# Redesigning a Minibinder for a Lipopolysaccharide-Assembly Protein

A polar protein surface is difficult to bind, because water already satisfies its hydrogen-bonding groups and a partner must repay the cost of displacing that water. The site on this target, a lipopolysaccharide-assembly protein from Bacteroidota, posed that problem, being rich in amides and charged side chains.

Target sequence: MGLSSCKVYSFKDVSIPPQVKSIHIGYIENRARLVNPQLAPQLNDKLRQKINQQASKLSQIQDPGADYDVSGSITDYNYTTSGISNQQAASNRLNVTVHIIFKNHLDPTGKTVAPADFEADVTRNFDFAASLSITDAEQQLLPTIVSNMTDEIFNKLFSNW

The starting binder was a 63-residue protein with two helices: DEDYTEEMLEHAISMYEELLRETEQAEDDDEDDREQRQKNIANFKMMIAQFKARLAAKRAANQ

The two are predicted to dock like this:
Amino acid sequence: MGLSSCKVYSFKDVSIPPQVKSIHIGYIENRARLVNPQLAPQLNDKLRQKINQQASKLSQIQDPGADYDVSGSITDYNYTTSGISNQQAASNRLNVTVHIIFKNHLDPTGKTVAPADFEADVTRNFDFAASLSITDAEQQLLPTIVSNMTDEIFNKLFSNW
Amino acid sequence: DEDYTEEMLEHAISMYEELLRETEQAEDDDEDDREQRQKNIANFKMMIAQFKARLAAKRAANQ
């Protein structure tokens, strides 16, 4: 054989039980006010790309009756003050929350086929200098927001034992 | 799903077309990888066709 270490699993992070064959990923829509309009499209792109690359044994299908069913929405996108210097804001914080609903149609309890059904909020905070305009902050942060949120959602889905 | 807007459908088509392209260009290490890749290619093609049909129906309804 051409590869003695022919490991179909060499690049797949397999916290996925072998019984699970399919996944439905619903479109994560924006339900937050004043959200960057590029966040939802980019998040949907990156999440599916990551699953295709790192959970490729799961066939992505459009049927919510798939073995794993993921849905969610962006529910919060807001700014708060995060740091004070000289009695004034020195940094601001963008808070982003995605609400995830996960269903394991093979075993909702997760006792035989992990994981159990769950709902979770995935919240991350991104600090930036208070002198930076909101528009500039969003442009500078967007790739980081998308990457961080994608990784956290993926870990929620696939890093439970 | 049933509640997709026209904009969401357009993006879904573009999104799965890119995934299809990436999957078609991926390398296989063995026959199991090849079989899974071919299955994923077929699934993405089917999803794209379904989204295109839904988009056409939604556009027709907005006449």

No binding measurements entered this account, and every structure and outcome was computed. Each mutant was made from, and compared with, the best design so far, called the reference.

## 1. Serine in place of Asn43

With serine in place of Asn43 in helix 2, the binder's predicted affinity rose. Asparagine had hydrogen-bonded to target Ser59, whereas serine bonded to the backbone of target Gln60. Binder Gln36 also gained a hydrogen bond to the backbone of target Lys57. In helix 1, His11 left target Tyr27 and settled against target Asp45, while Met15 lost contact with target Asn44. The shorter side chain may have let helix 2 approach the target backbone more closely. This mutant became the reference.

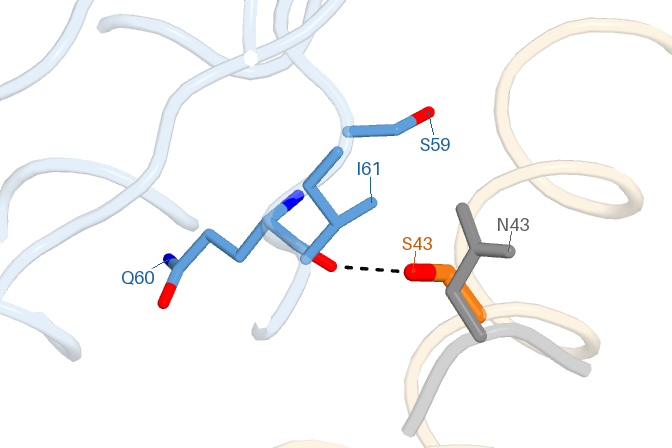
Serine (orange) in place of binder Asn43 (gray), with target Ser59, Gln60 and Ile61 in blue. The close-ups each come from a single predicted structure, whose polar contacts are dashed; the text follows the consensus of the predictions, so the two can differ.

## 2. Arginine in place of Met46

When arginine was put in place of Met46, predicted recognition of the target continued essentially unaltered. Neither side chain made a lasting target contact from this helix 2 position, which probably explained the tolerance. Methionine was retained.

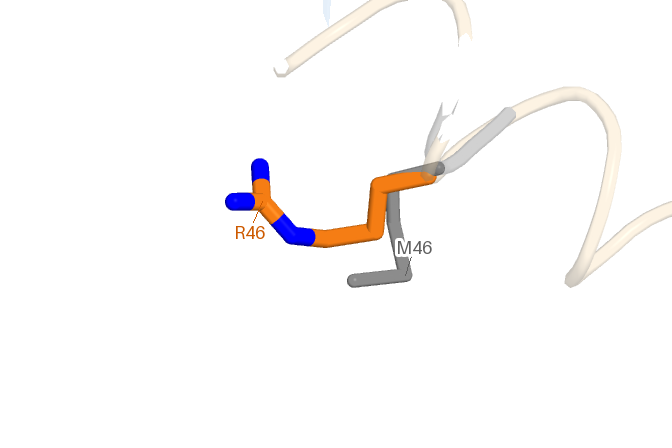
Arginine in place of binder Met46, with no target residue near enough to be drawn.

## 3. Asparagine in place of Asp32

Asparagine in place of Asp32 was expected to leave binding about the same. Neither residue engaged the target steadily from helix 2. Elsewhere, binder Met15 regained contact with target Asn44, and binder His11 lost its packing against target Asp45. The reference stood.

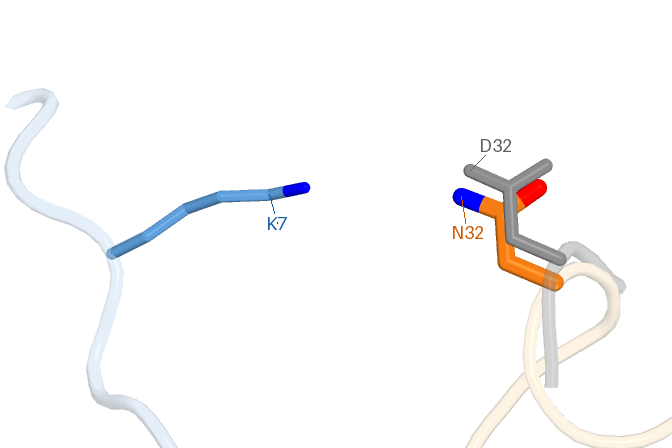
Asparagine in place of binder Asp32, with target Lys7.

## 4. Phenylalanine in place of His11

When the binder carried phenylalanine in place of His11, its computed affinity fell sharply. This helix 1 histidine had rested against target Asp45 and hydrogen-bonded to it. Phenylalanine, whose ring cannot donate such a bond, lay against target Pro41 instead. The nonpolar contact apparently could not compensate for depriving the carboxylate of its partner, and histidine was kept.

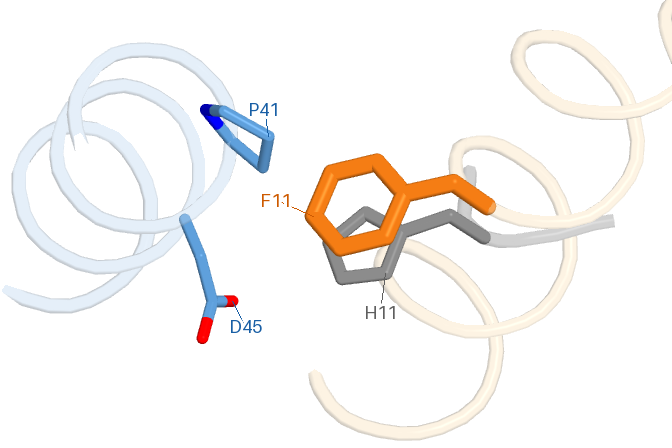
Phenylalanine in place of binder His11, with target Pro41 and Asp45.

## 5. Arginine in place of Met47

With arginine in place of Met47, modelled recognition deteriorated severely. Methionine had extended from helix 2 across target Gln60, Ile61 and Gln62. The mutant could not be placed reliably on the target, so its contacts were unknown. The cost of burying a charge where a nonpolar chain had fitted was a plausible cause. The mutation was discarded.

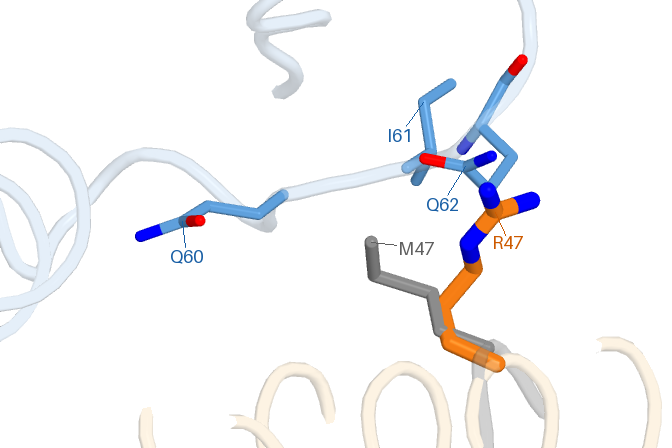
Arginine in place of binder Met47, overlaid on the reference pose, with target Gln60, Ile61 and Gln62.

## 6. Glutamine in place of Asn40

Glutamine in place of Asn40 was predicted to weaken binding greatly. From helix 2, asparagine had hydrogen-bonded to target Ser59 and to the backbone of target Ser56. Glutamine only grazed target Asn52 and Leu58. Both side chains end in an amide, so the extra methylene probably carried that group out of register with its partners. Asparagine stayed.

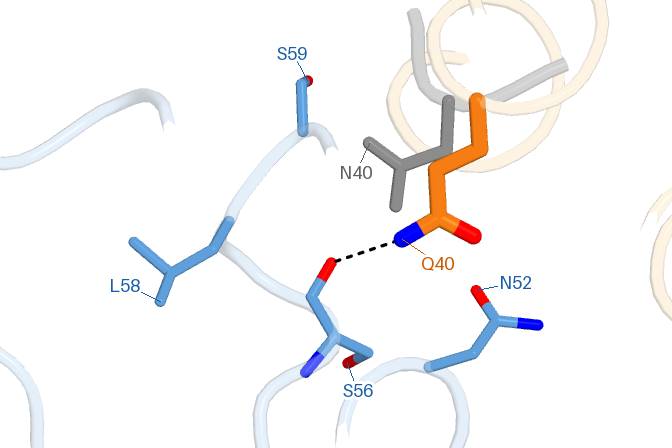
Glutamine in place of binder Asn40, with target Asn52, Ser56, Leu58 and Ser59.

## 7. Tryptophan in place of Tyr16

In a binder carrying tryptophan in place of Tyr16, predicted affinity dropped steeply. The helix 1 tyrosine had both lain against target Arg48 and hydrogen-bonded to it; tryptophan preserved only the packing. Binder Asp3 also came close to the like charge of target Glu29. The missing hydroxyl, the larger ring and this repulsion may all have contributed. The reference was unchanged.

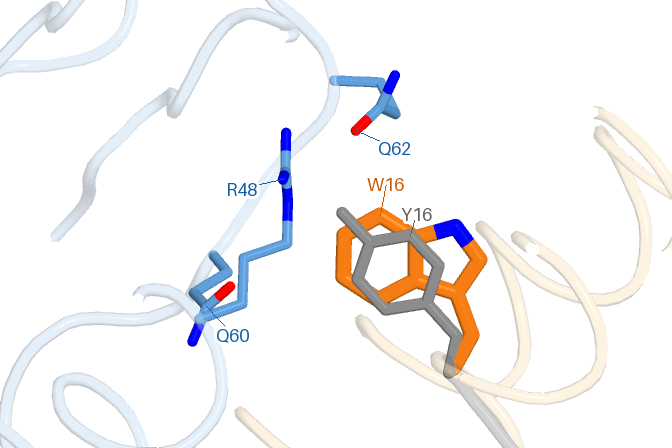
Tryptophan in place of binder Tyr16, with target Arg48, Gln60 and Gln62.

## 8. Lysine in place of Ser43

When lysine was introduced in place of Ser43, computed recognition became far poorer. Serine had bonded to the backbone of target Gln60, but no dependable arrangement emerged for the mutant complex. Since serine had also outperformed asparagine, this position seemed to suit a small side chain. Serine was retained.

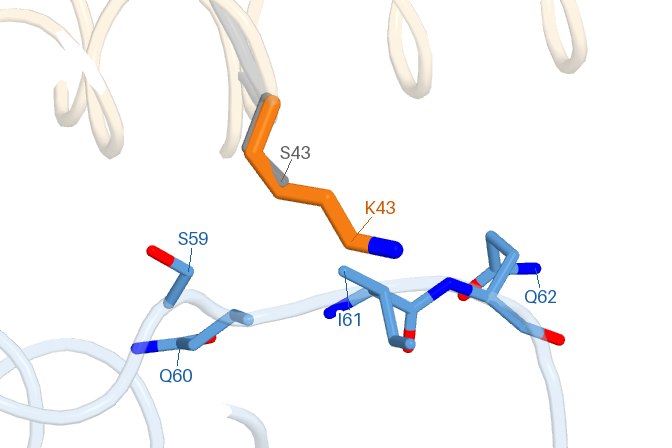
Lysine in place of binder Ser43, overlaid on the reference pose, with target Ser59, Gln60, Ile61 and Gln62.

## 9. Lysine in place of Tyr16

Lysine in place of Tyr16 was expected to weaken binding substantially. It removed the ring and hydroxyl that had engaged target Arg48, and the mutant's placement was uncertain. A positive charge beside arginine would probably be repelled. Together with the tryptophan result, this suggested that the site favored tyrosine's combination of packing and hydrogen bonding. Tyrosine stayed.

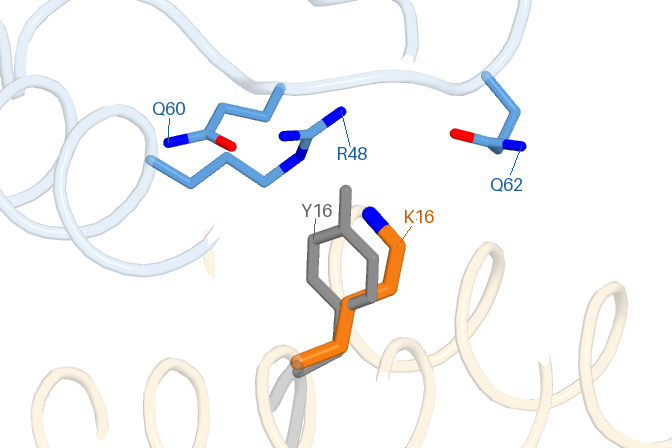
Lysine in place of binder Tyr16, overlaid on the reference pose, with target Arg48, Gln60 and Gln62.

## 10. Glutamine in place of Asp29

With glutamine in place of Asp29, the binder's modelled affinity held roughly steady. Aspartate, in the loop between the helices, had no persistent target contact. Glutamine brushed target Val8, Tyr9 and Ser10, apparently too lightly to matter, and was not adopted.

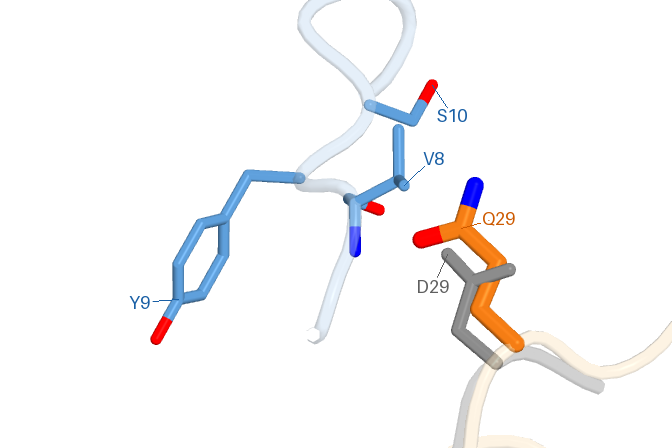
Glutamine in place of binder Asp29, with target Val8, Tyr9 and Ser10.

## 11. Glutamate in place of Leu19

Once glutamate stood in place of Leu19, predicted recognition deteriorated sharply. The helix 1 leucine had nestled against target Arg48 and Gln49. Although a salt bridge to the arginine might have seemed possible, the mutant found no convincing bound position. Arginine and glutamine have hydrocarbon stems, which leucine probably covered without the cost of stripping water from a carboxylate. Leucine was kept.

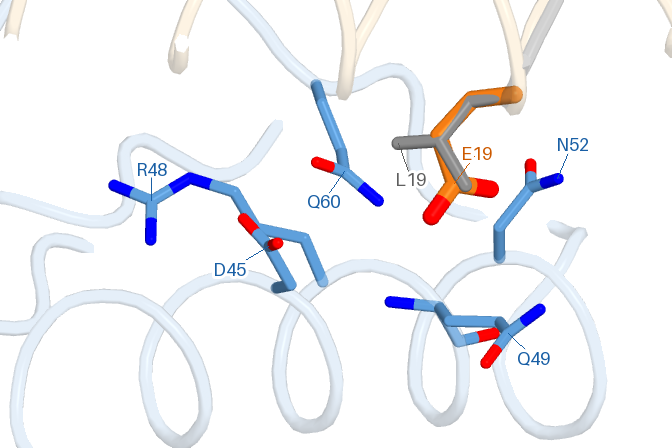
Glutamate in place of binder Leu19, overlaid on the reference pose, with target Asp45, Arg48, Gln49, Asn52 and Gln60.

## 12. Leucine in place of Ala12

Leucine in place of Ala12 was predicted to strengthen binding. Alanine had made no steady contact from helix 1, whereas leucine reached target Tyr27. Binder His11 also returned to that tyrosine, binder Tyr4 hydrogen-bonded to its backbone, and binder Met8 met target Glu29. His11 gave up its packing against target Asp45, and binder Gln36 lost a hydrogen bond to target Ser59. The larger nonpolar side chain probably filled space beside the aromatic ring and steadied its neighbors. This mutant, which also carried Ser43, became the reference.

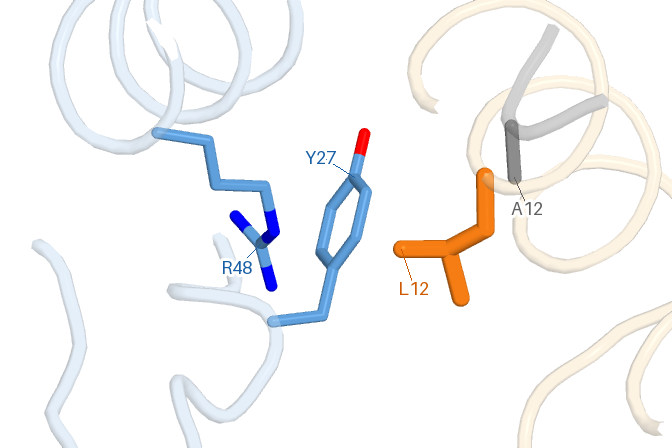
Leucine in place of binder Ala12, with target Tyr27 and Arg48.

## 13. Glutamine in place of Leu19

When the binder carried glutamine in place of Leu19, its expected affinity fell greatly. Glutamine kept leucine's contact with target Arg48 but not that with Gln49. Binder Tyr16 also lost its packing against target Gln60, and binder Arg54 its hydrogen bond to target Gln62. Because neutral glutamine and charged glutamate both fared poorly, the preference seemed to be for leucine's branched, nonpolar shape. The reference stood.

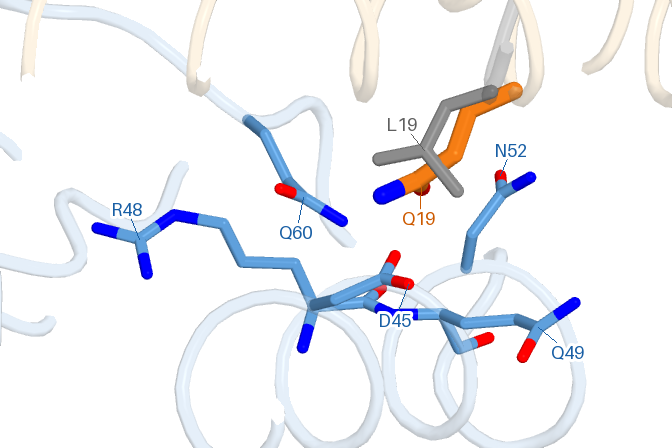
Glutamine in place of binder Leu19, with target Asp45, Arg48, Gln49, Asn52 and Gln60.

## 14. Glutamate in place of Asp29

With glutamate in place of Asp29, computed recognition continued much as before. A glancing contact with target Lys12 gave way to an equally faint one with target Ser10. This loop position again appeared peripheral, and aspartate was retained.

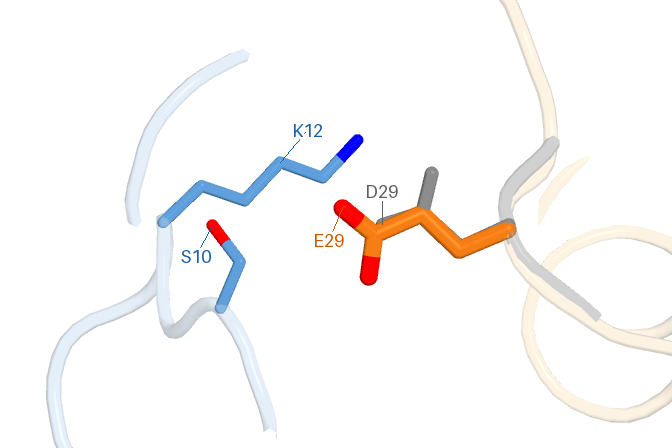
Glutamate in place of binder Asp29, with target Ser10 and Lys12.

## 15. Glutamate in place of Asp32

Glutamate in place of Asp32 was predicted to leave binding essentially unchanged. Aspartate had lacked a steady partner, while the longer glutamate formed a salt bridge with target Lys57. Exposed ion pairs often yield little because water competes for both charges, which may have applied here. The mutation was not carried forward.

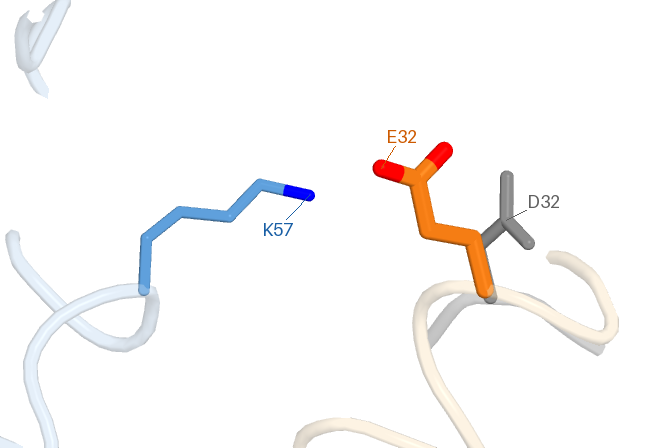
Glutamate in place of binder Asp32, with target Lys57.

## 16. Leucine in place of Phe51

In a binder carrying leucine in place of Phe51, predicted affinity stayed about level. Both helix 2 side chains lay against target Gln62, suggesting that an aromatic ring was dispensable. Binder Gln50 lost its hydrogen bond to that glutamine, binder Arg54 its packing there, and binder Asp33 its salt bridge with target Lys57. The contacts did not explain why these losses cost so little. Phenylalanine stayed.

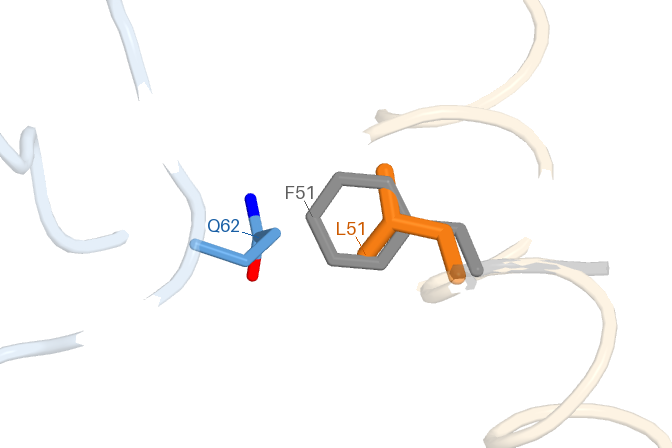
Leucine in place of binder Phe51, with target Gln62.

## What the target favored

The best design combined serine in place of Asn43 with leucine in place of Ala12, and was predicted to bind far better than the starting protein, through a confidently modelled interface.

Final sequence: DEDYTEEMLEHLISMYEELLRETEQAEDDDEDDREQRQKNIASFKMMIAQFKARLAAKRAANQ

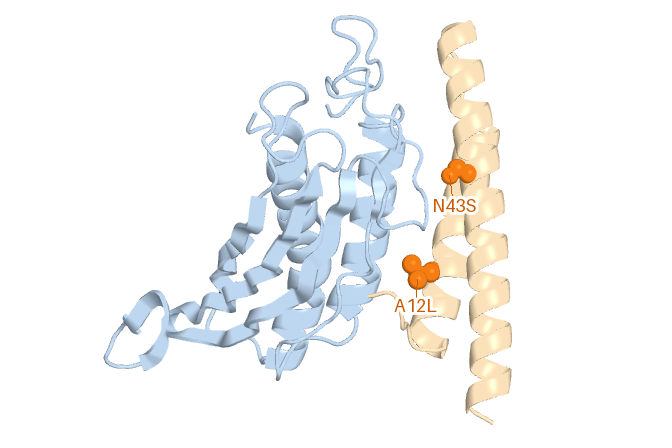
The final complex, with the target pale blue, the binder pale orange, and the side chains of binder Leu12 and Ser43 as orange spheres.

Along binder helix 1, the predictions favored nonpolar leucines at position 12, against target Tyr27, and position 19, against target Arg48 and Gln49. They also favored rings able to hydrogen-bond: His11 for target Asp45 and Tyr16 for target Arg48. Along helix 2, they favored short polar side chains, Asn40 and Ser43, that bonded to the target loop's backbone, with nonpolar Met47 covering target Gln60 and Ile61.

Binder positions 29, 32, 46 and 51 tolerated the mutations tried without clear benefit. The predictions argued against phenylalanine at 11, tryptophan or lysine at 16, polar replacements at 19, a longer amide at 40, and long, positively charged side chains at 43 or 47.